Residue replacements in a minibinder against an Undibacterium CoA-binding protein

The target sequence came from a CoA-binding protein of Undibacterium: MSDQIRSCNAAPDPVLCCLQQAKTIAVVGFSANPERPSHYVAAYLADQGYKVIPVNPGLAGQIWRGQMIVRDLSEASATGPVDIVDVFRQADAVPAITEAAIANGAGCLWLQSGIVHAGAAETARSAGLLVVMDACLMVEHRLRAARIH

The starting design was a minibinder of 73 residues: MKYSKKELRELIKKIFKKYSKEFLKLTEEEEEVFIEILSNISGLSPKALEKEIEKIARQYNKYLKKERGINYN

The two are predicted to dock like this:
Amino acid sequence: MSDQIRSCNAAPDPVLCCLQQAKTIAVVGFSANPERPSHYVAAYLADQGYKVIPVNPGLAGQIWRGQMIVRDLSEASATGPVDIVDVFRQADAVPAITEAAIANGAGCLWLQSGIVHAGAAETARSAGLLVVMDACLMVEHRLRAARIH
Amino acid sequence: MKYSKKELRELIKKIFKKYSKEFLKLTEEEEEVFIEILSNISGLSPKALEKEIEKIARQYNKYLKKERGINYN
Repeated sequence: MSDQIRSCNAAPDPVLCCLQQAKTIAVVGFSANPERPSHYVAAYLADQGYKVIPVNPGLAGQIWRGQMIVRDLSEASATGPVDIVDVFRQADAVPAITEAAIANGAGCLWLQSGIVHAGAAETARSAGLLVVMDACLMVEHRLRAARIH
Repeated sequence: MKYSKKELRELIKKIFKKYSKEFLKLTEEEEEVFIEILSNISGLSPKALEKEIEKIARQYNKYLKKERGINYN
């Protein structure tokens, strides 16, 4: 389990703590289209040195930046829990992704810009995960970059 | 479509003027950070980019309010 990430809930800046400690990020809803946020945010994070695991069942088996695109979080977690589950799916998909994130021992559930699901967020928080909602991970990282690297 | 830093600055100023009652005024340094964030976005039409700038501006403004200890919520 990503207990180190989960302990960031107690930090003065939980997002900074998370971004400093995280090594692996699963991008759920990854797109091969570089104009989509689920692509250019993933590219940014890979450029910053995170291990980015793209998750998209329609693209599964393809290689992106040396990482195999996988079908789901179970496959993304095959070598151990991912630190951040970065979600680019519409709100009605979020409950199932949240349950998978919990079941696979993720540290953080991150719902990207415009993605809001209060019930799923509360479920994740009750399970101990750090939850960030309605925010672009790339933006939050860039704002703190001098303190992360 | 690739946008110059000058074009991005003009769009940021347009958006912050449009939402001047909601958004803090950016310092010169804060504006440059915002331009750098936007430089990571590729291929958007002008209309689509303007919508992304609005979203990012709201997130950035929320961050700045917290950093300065200002709470308007």

The site on the target combined hydrophobic and aromatic residues (Tyr40, Tyr44, Met138, Val139, Leu143) with charged ones (Glu35, Glu140, Arg142, Arg144, Arg147) and a loop running from Asp134 to Cys136. The starting binder met it with Glu36, Ile37, Asn40 and Ile41 from helix 2, and Ile56, Gln59, Tyr60 and Tyr63 from helix 3.

All structures and binding outcomes here were computed, and none was measured. Each trial was built on, and compared with, the best design so far, called the incumbent.

Trial 1 put serine in place of Glu36 in helix 2, and predicted binding improved. The glutamate had rested against target Arg142 and formed a salt bridge with it, whereas serine made only a hydrogen bond. A small, neutral partner may have suited this arginine better than a long, flexible one. Ser36 was carried forward.

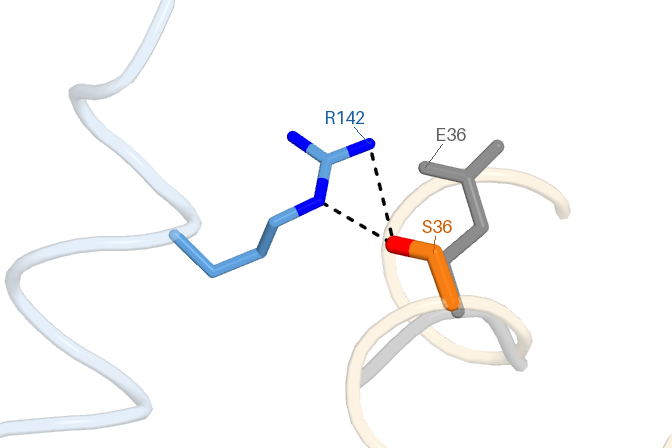
Serine in place of binder Glu36 beside target Arg142, with the old side chain gray, the new one orange and the target blue. The close-ups each come from a single predicted structure, whose polar contacts are dashed; some don't hold up in repeat predictions, and the text doesn't count them.

Trial 2 put glutamate back in place of Ser36, and isoleucine in place of Gln59 in helix 3. This variant was predicted to be a far weaker binder and was dropped. Glu36 touched target Arg142 without serine's hydrogen bond. Gln59 had hydrogen-bonded to target Glu140 and the Cys136 backbone, but isoleucine, with no polar side-chain atoms, merely touched Val139. That loss probably added to the cost of undoing trial 1.

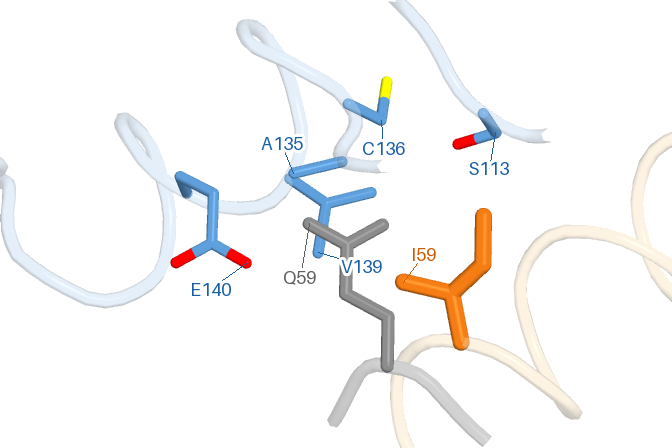
Isoleucine in place of binder Gln59, with target Cys136, Val139 and Glu140.

In trial 3, with isoleucine in place of loop residue Leu24 and arginine in place of Lys62 in helix 3, predicted affinity went up. Position 24 had no lasting contact before or after. Arg62 formed a hydrogen bond to the backbone of target Asp134 that lysine had not, making it the likelier contributor, though neither replacement was tested alone. Hydrophobic contacts also shifted, and binder Ser36 lost its hydrogen bond. Both replacements were kept.

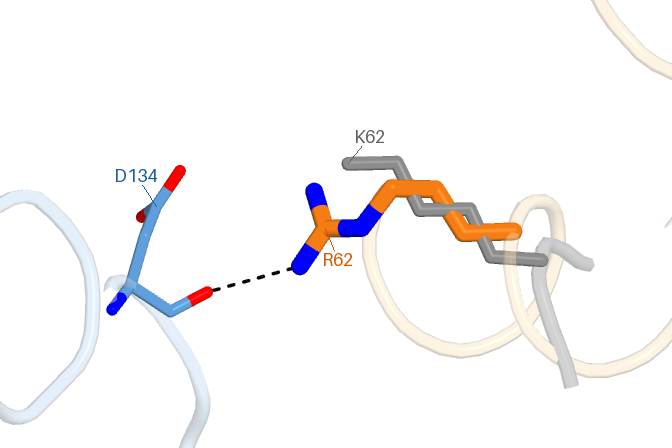
Arginine in place of binder Lys62, with target Asp134.

Trial 4 put threonine in place of loop residue Leu44 and phenylalanine in place of Tyr63 in helix 3. The variant lost predicted affinity and was set aside. Leucine had lain against target Glu35 and Tyr40, while threonine only grazed Glu35, and neighboring binder Ser45 lost its hydrogen bonds to that glutamate. Phe63 kept target Leu143 and added Arg144, so the loop seemed the likelier source of the loss.

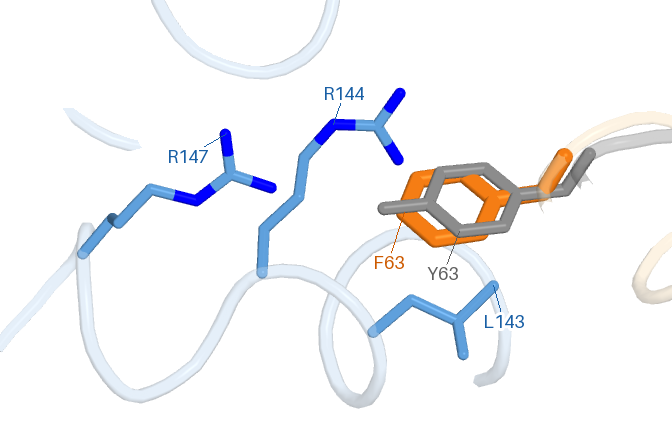
Phenylalanine in place of binder Tyr63, with target Leu143, Arg144 and Arg147.

Trial 5 put leucine in place of Asn40 in helix 2 and phenylalanine in place of Gly43 in the following loop. As modelled, the pair likely favored complex formation. Asparagine had touched only target Tyr44, while leucine also reached Met138 and Arg142. Phenylalanine laid a ring against target Tyr40, where glycine had offered no side chain. Both plausibly buried more nonpolar surface, and binder Ser36 regained its hydrogen bond. This design became the incumbent.

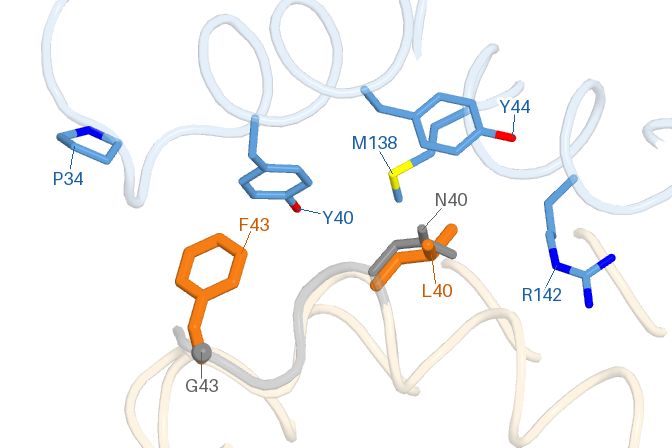
Leucine and phenylalanine in place of binder Asn40 and Gly43, with target Tyr40, Tyr44, Met138 and Arg142.

In trial 6, methionine in place of Glu52 and valine in place of Tyr63, both in helix 3, were expected to lower affinity sharply. Glu52 had hydrogen-bonded to target Tyr40, and Tyr63 had leaned on target Leu143. Neither new residue held a contact, and the binder sat differently, perhaps because the helix had lost two anchors. The incumbent stood.

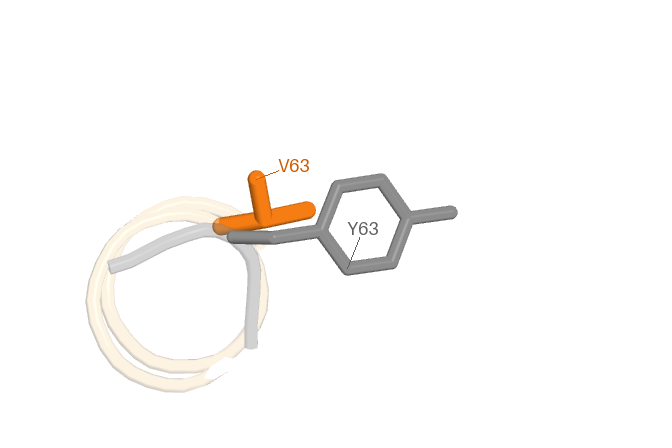
Valine in place of binder Tyr63, with the old binder laid onto the new pose.

Trial 7 put lysine in place of Glu10 in helix 1, and predicted binding was essentially unaffected. Neither residue engaged the target, which probably explained why even a charge reversal mattered little. Glu10 stayed.

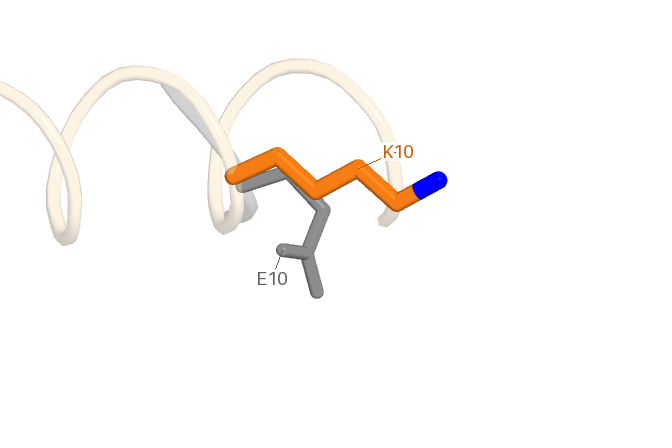
Lysine in place of binder Glu10.

Trial 8 put asparagine in place of Ser36 and phenylalanine in place of Gln59. The result was a much weaker predicted binder than the incumbent and was discarded. Asparagine preserved the hydrogen bond to target Arg142. Phenylalanine touched target Val139, Glu140 and Leu143 but could make neither of glutamine's hydrogen bonds, suggesting that nonpolar contact was a poor substitute for them.

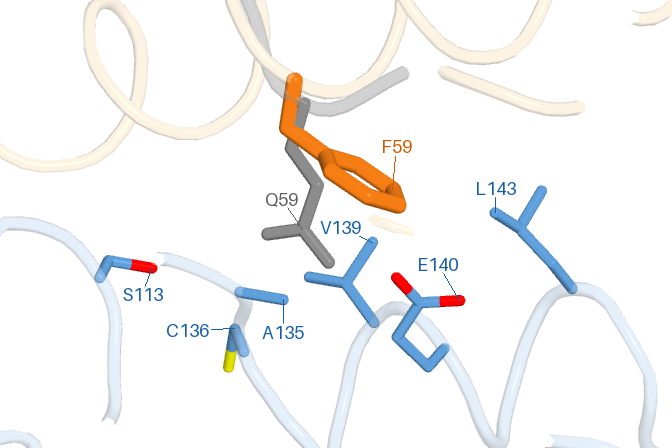
Phenylalanine in place of binder Gln59, with target Cys136, Val139, Glu140 and Leu143.

In trial 9, with lysine in place of Ala48 in helix 3, computed affinity held about steady. Alanine had made no persistent contact, and lysine formed a salt bridge with target Glu35, while binder Ile41 lost touch with target Met138. Salt bridges often yield little because both charges must shed water to pair. The lysine was not adopted.

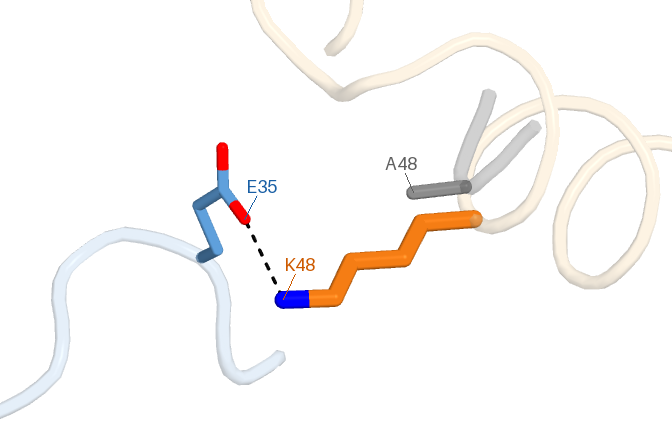
Lysine in place of binder Ala48, with target Glu35.

Trial 10 put proline in place of Asn71, in the loop near the binder's C terminus. The variant roughly kept its predicted affinity. Neither residue had a regular partner on the target, and the incumbent was retained.

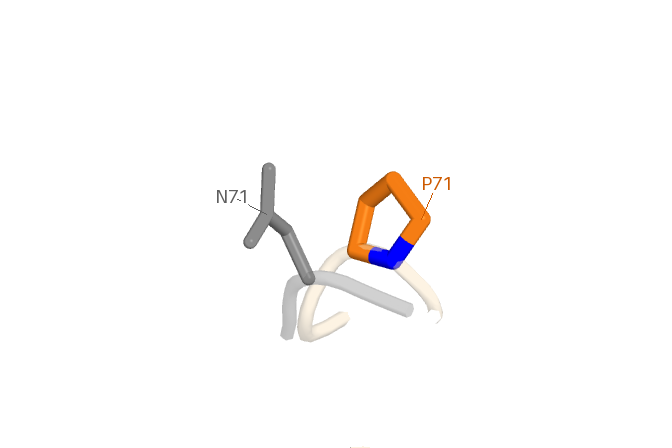
Proline in place of binder Asn71.

Trial 11 put glutamate in place of Ile37 in helix 2 and isoleucine in place of Leu44. The pair was predicted to strongly disfavor complex formation and was rejected. Ile37 had nestled against target Val139, Arg142 and Leu143, and Leu44 against target Glu35 and Tyr40. The variant could not be placed reliably, so its contacts were unknown. A charge in a largely hydrophobic patch was a plausible cause, though the loop change may have contributed.

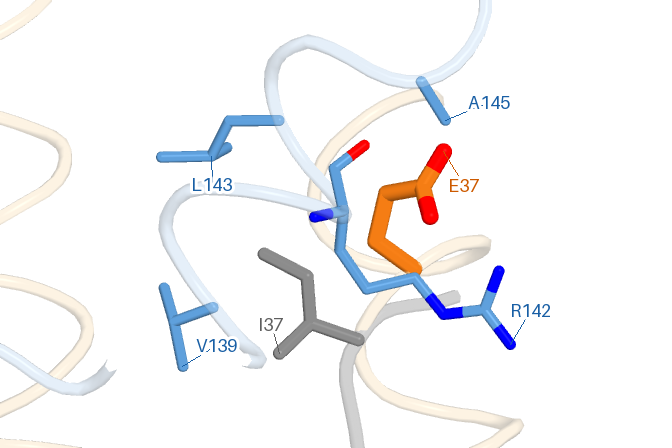
Glutamate in place of binder Ile37, with target Val139, Arg142 and Leu143.

In trial 12, tyrosines in place of both Leu44 and Gln59 were expected to lower affinity. Tyr59 preserved both of glutamine's hydrogen bonds. The loop tyrosine left target Glu35 and Tyr40 for target Ala43, Tyr44, Asp47 and Met138, hydrogen-bonding to Asp47. Binder Phe43 and Glu52 also let go of target Tyr40, which may have outweighed the new contacts. Neither tyrosine was kept.

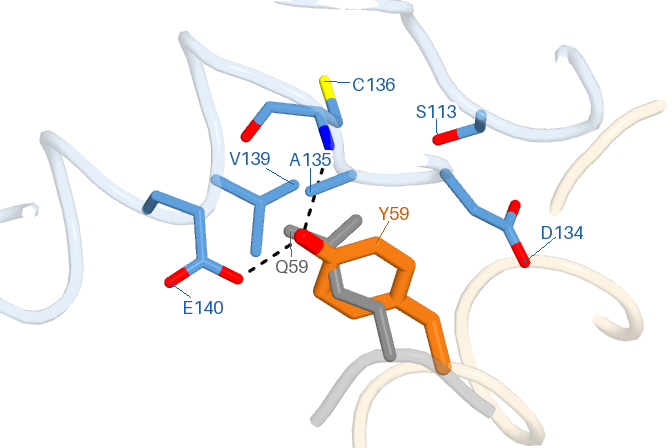
Tyrosine in place of binder Gln59, with target Ala135, Cys136, Val139 and Glu140.

Trial 13 put glutamine in place of Glu22 in helix 1 and alanine in place of Lys55 in helix 3. Predicted binding was little changed. Neither original residue had engaged the target, and of the new ones only Ala55 brushed it, at Ser113. The incumbent remained.

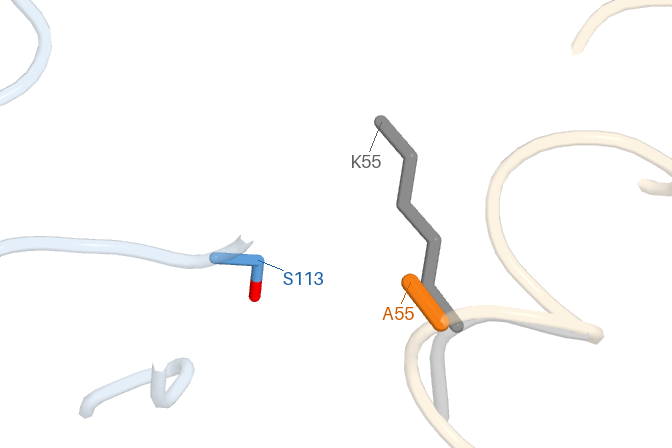
Alanine in place of binder Lys55, with target Ser113.

Trial 14, with lysine in place of Arg9, gave a binder predicted to be about as effective as the incumbent. The replacement conserved charge at a helix 1 position outside the interface and was not carried forward.

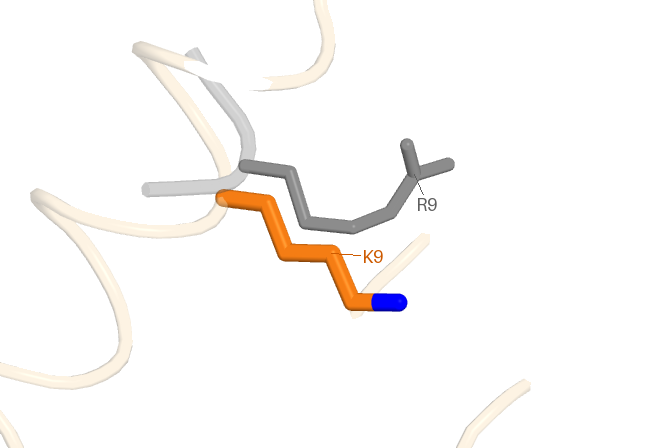
Lysine in place of binder Arg9.

In trial 15, with asparagine in place of Glu52 and phenylalanine in place of Gln59, predicted affinity went down steeply. The hydrogen bonds to target Tyr40, Glu140 and the Cys136 backbone vanished, neither new residue found a stable partner, and the binder docked differently. Those bonds may have helped position helix 3. The variant was dropped.

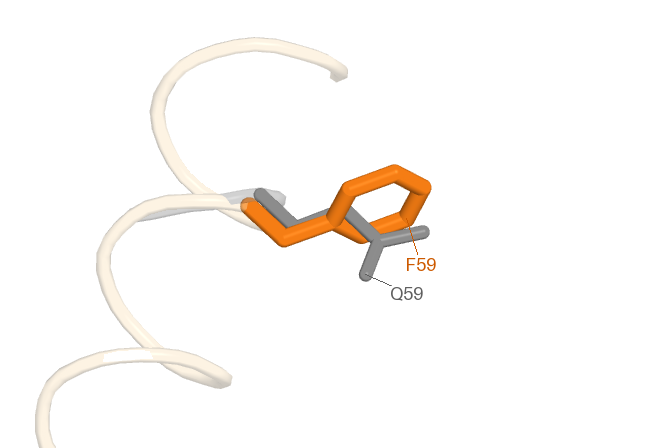
Phenylalanine in place of binder Gln59, with the old binder laid onto the new pose.

Trial 16 put histidine in place of Leu44, and the variant approximately kept its predicted affinity. Histidine retained target Tyr40 but gave up Glu35, which binder Ser45 picked up. Other contacts were gained and lost, apparently in balance. Leu44 stayed.

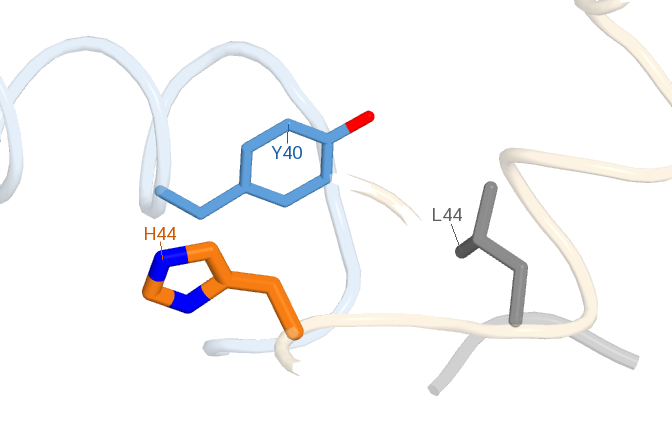
Histidine in place of binder Leu44 near target Tyr40, with the old binder laid onto the new pose.

Trial 17 put glutamates in place of both Ser36 and Tyr63. As modelled, they likely disfavored complex formation. Glu36 exchanged serine's hydrogen bond for a salt bridge with target Arg142, reversing trial 1. Glu63 still touched target Leu143 and paired with Arg144, but it lay close to target Glu140, where like charges may have repelled. The incumbent stood.

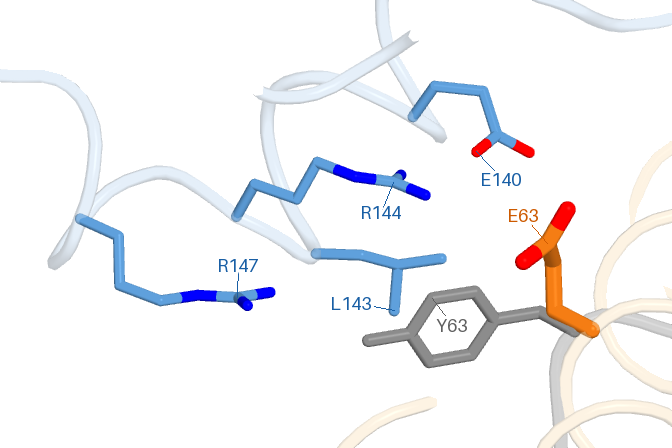
Glutamate in place of binder Tyr63, with target Glu140, Leu143, Arg144 and Arg147.

In trial 18, isoleucine in place of Phe43 and lysine in place of Glu52 were expected to lower affinity. Both original residues had engaged target Tyr40, one with its ring and the other through a hydrogen bond. Isoleucine made no lasting contact and lysine touched target Pro37 instead, so a looser hold on Tyr40 was the probable cause. Neither was kept.

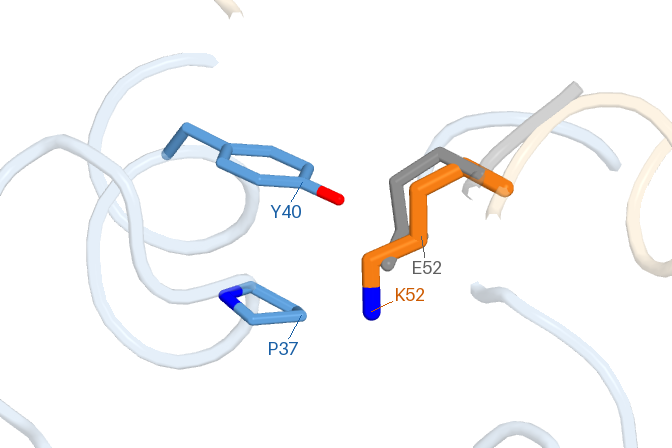
Lysine in place of binder Glu52, with target Pro37 and Tyr40.

The best design overall came from trial 5 and carried Ile24, Ser36, Leu40, Phe43 and Arg62. It was predicted to bind far better than the start, with a confidently modelled interface. Its sequence was: MKYSKKELRELIKKIFKKYSKEFIKLTEEEEEVFISILSLISFLSPKALEKEIEKIARQYNRYLKKERGINYN

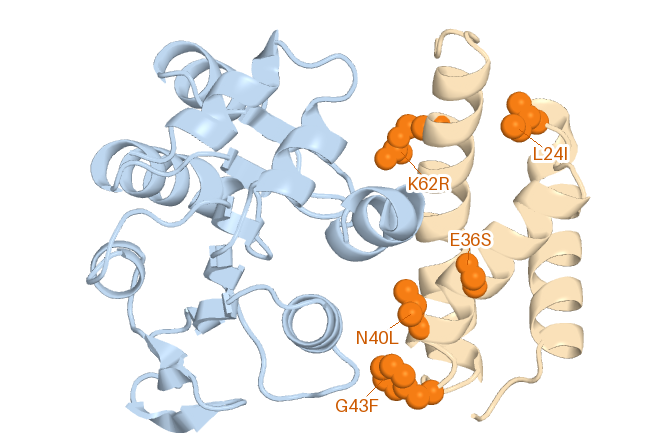
The final complex, with the target pale blue, the binder pale orange and side chains that differ from the start as orange spheres.

The predictions favored a hydrophobic center, with binder Ile37, Leu40, Ile41, Ile56, Tyr60 and Tyr63 covering target Tyr44, Met138, Val139 and Leu143. They also favored surrounding target Tyr40 with an aromatic ring at binder position 43, leucine or histidine at 44, and a hydrogen-bonding glutamate at 52. The other preferred polar partners were a small serine at 36 for target Arg142, glutamine at 59 for target Glu140 and the Cys136 backbone, and arginine at 62 for the target Asp134 backbone.

The predictions disfavored designs with glutamate at binder positions 36, 37 or 63, a nonpolar residue at 59, a small one at 44 or 63, or any of the tested replacements for Glu52. Added salt bridges brought no predicted gain. Most replacements came in pairs, so apart from serine at 36 and the tolerance of histidine at 44, these preferences at individual positions remained inferences.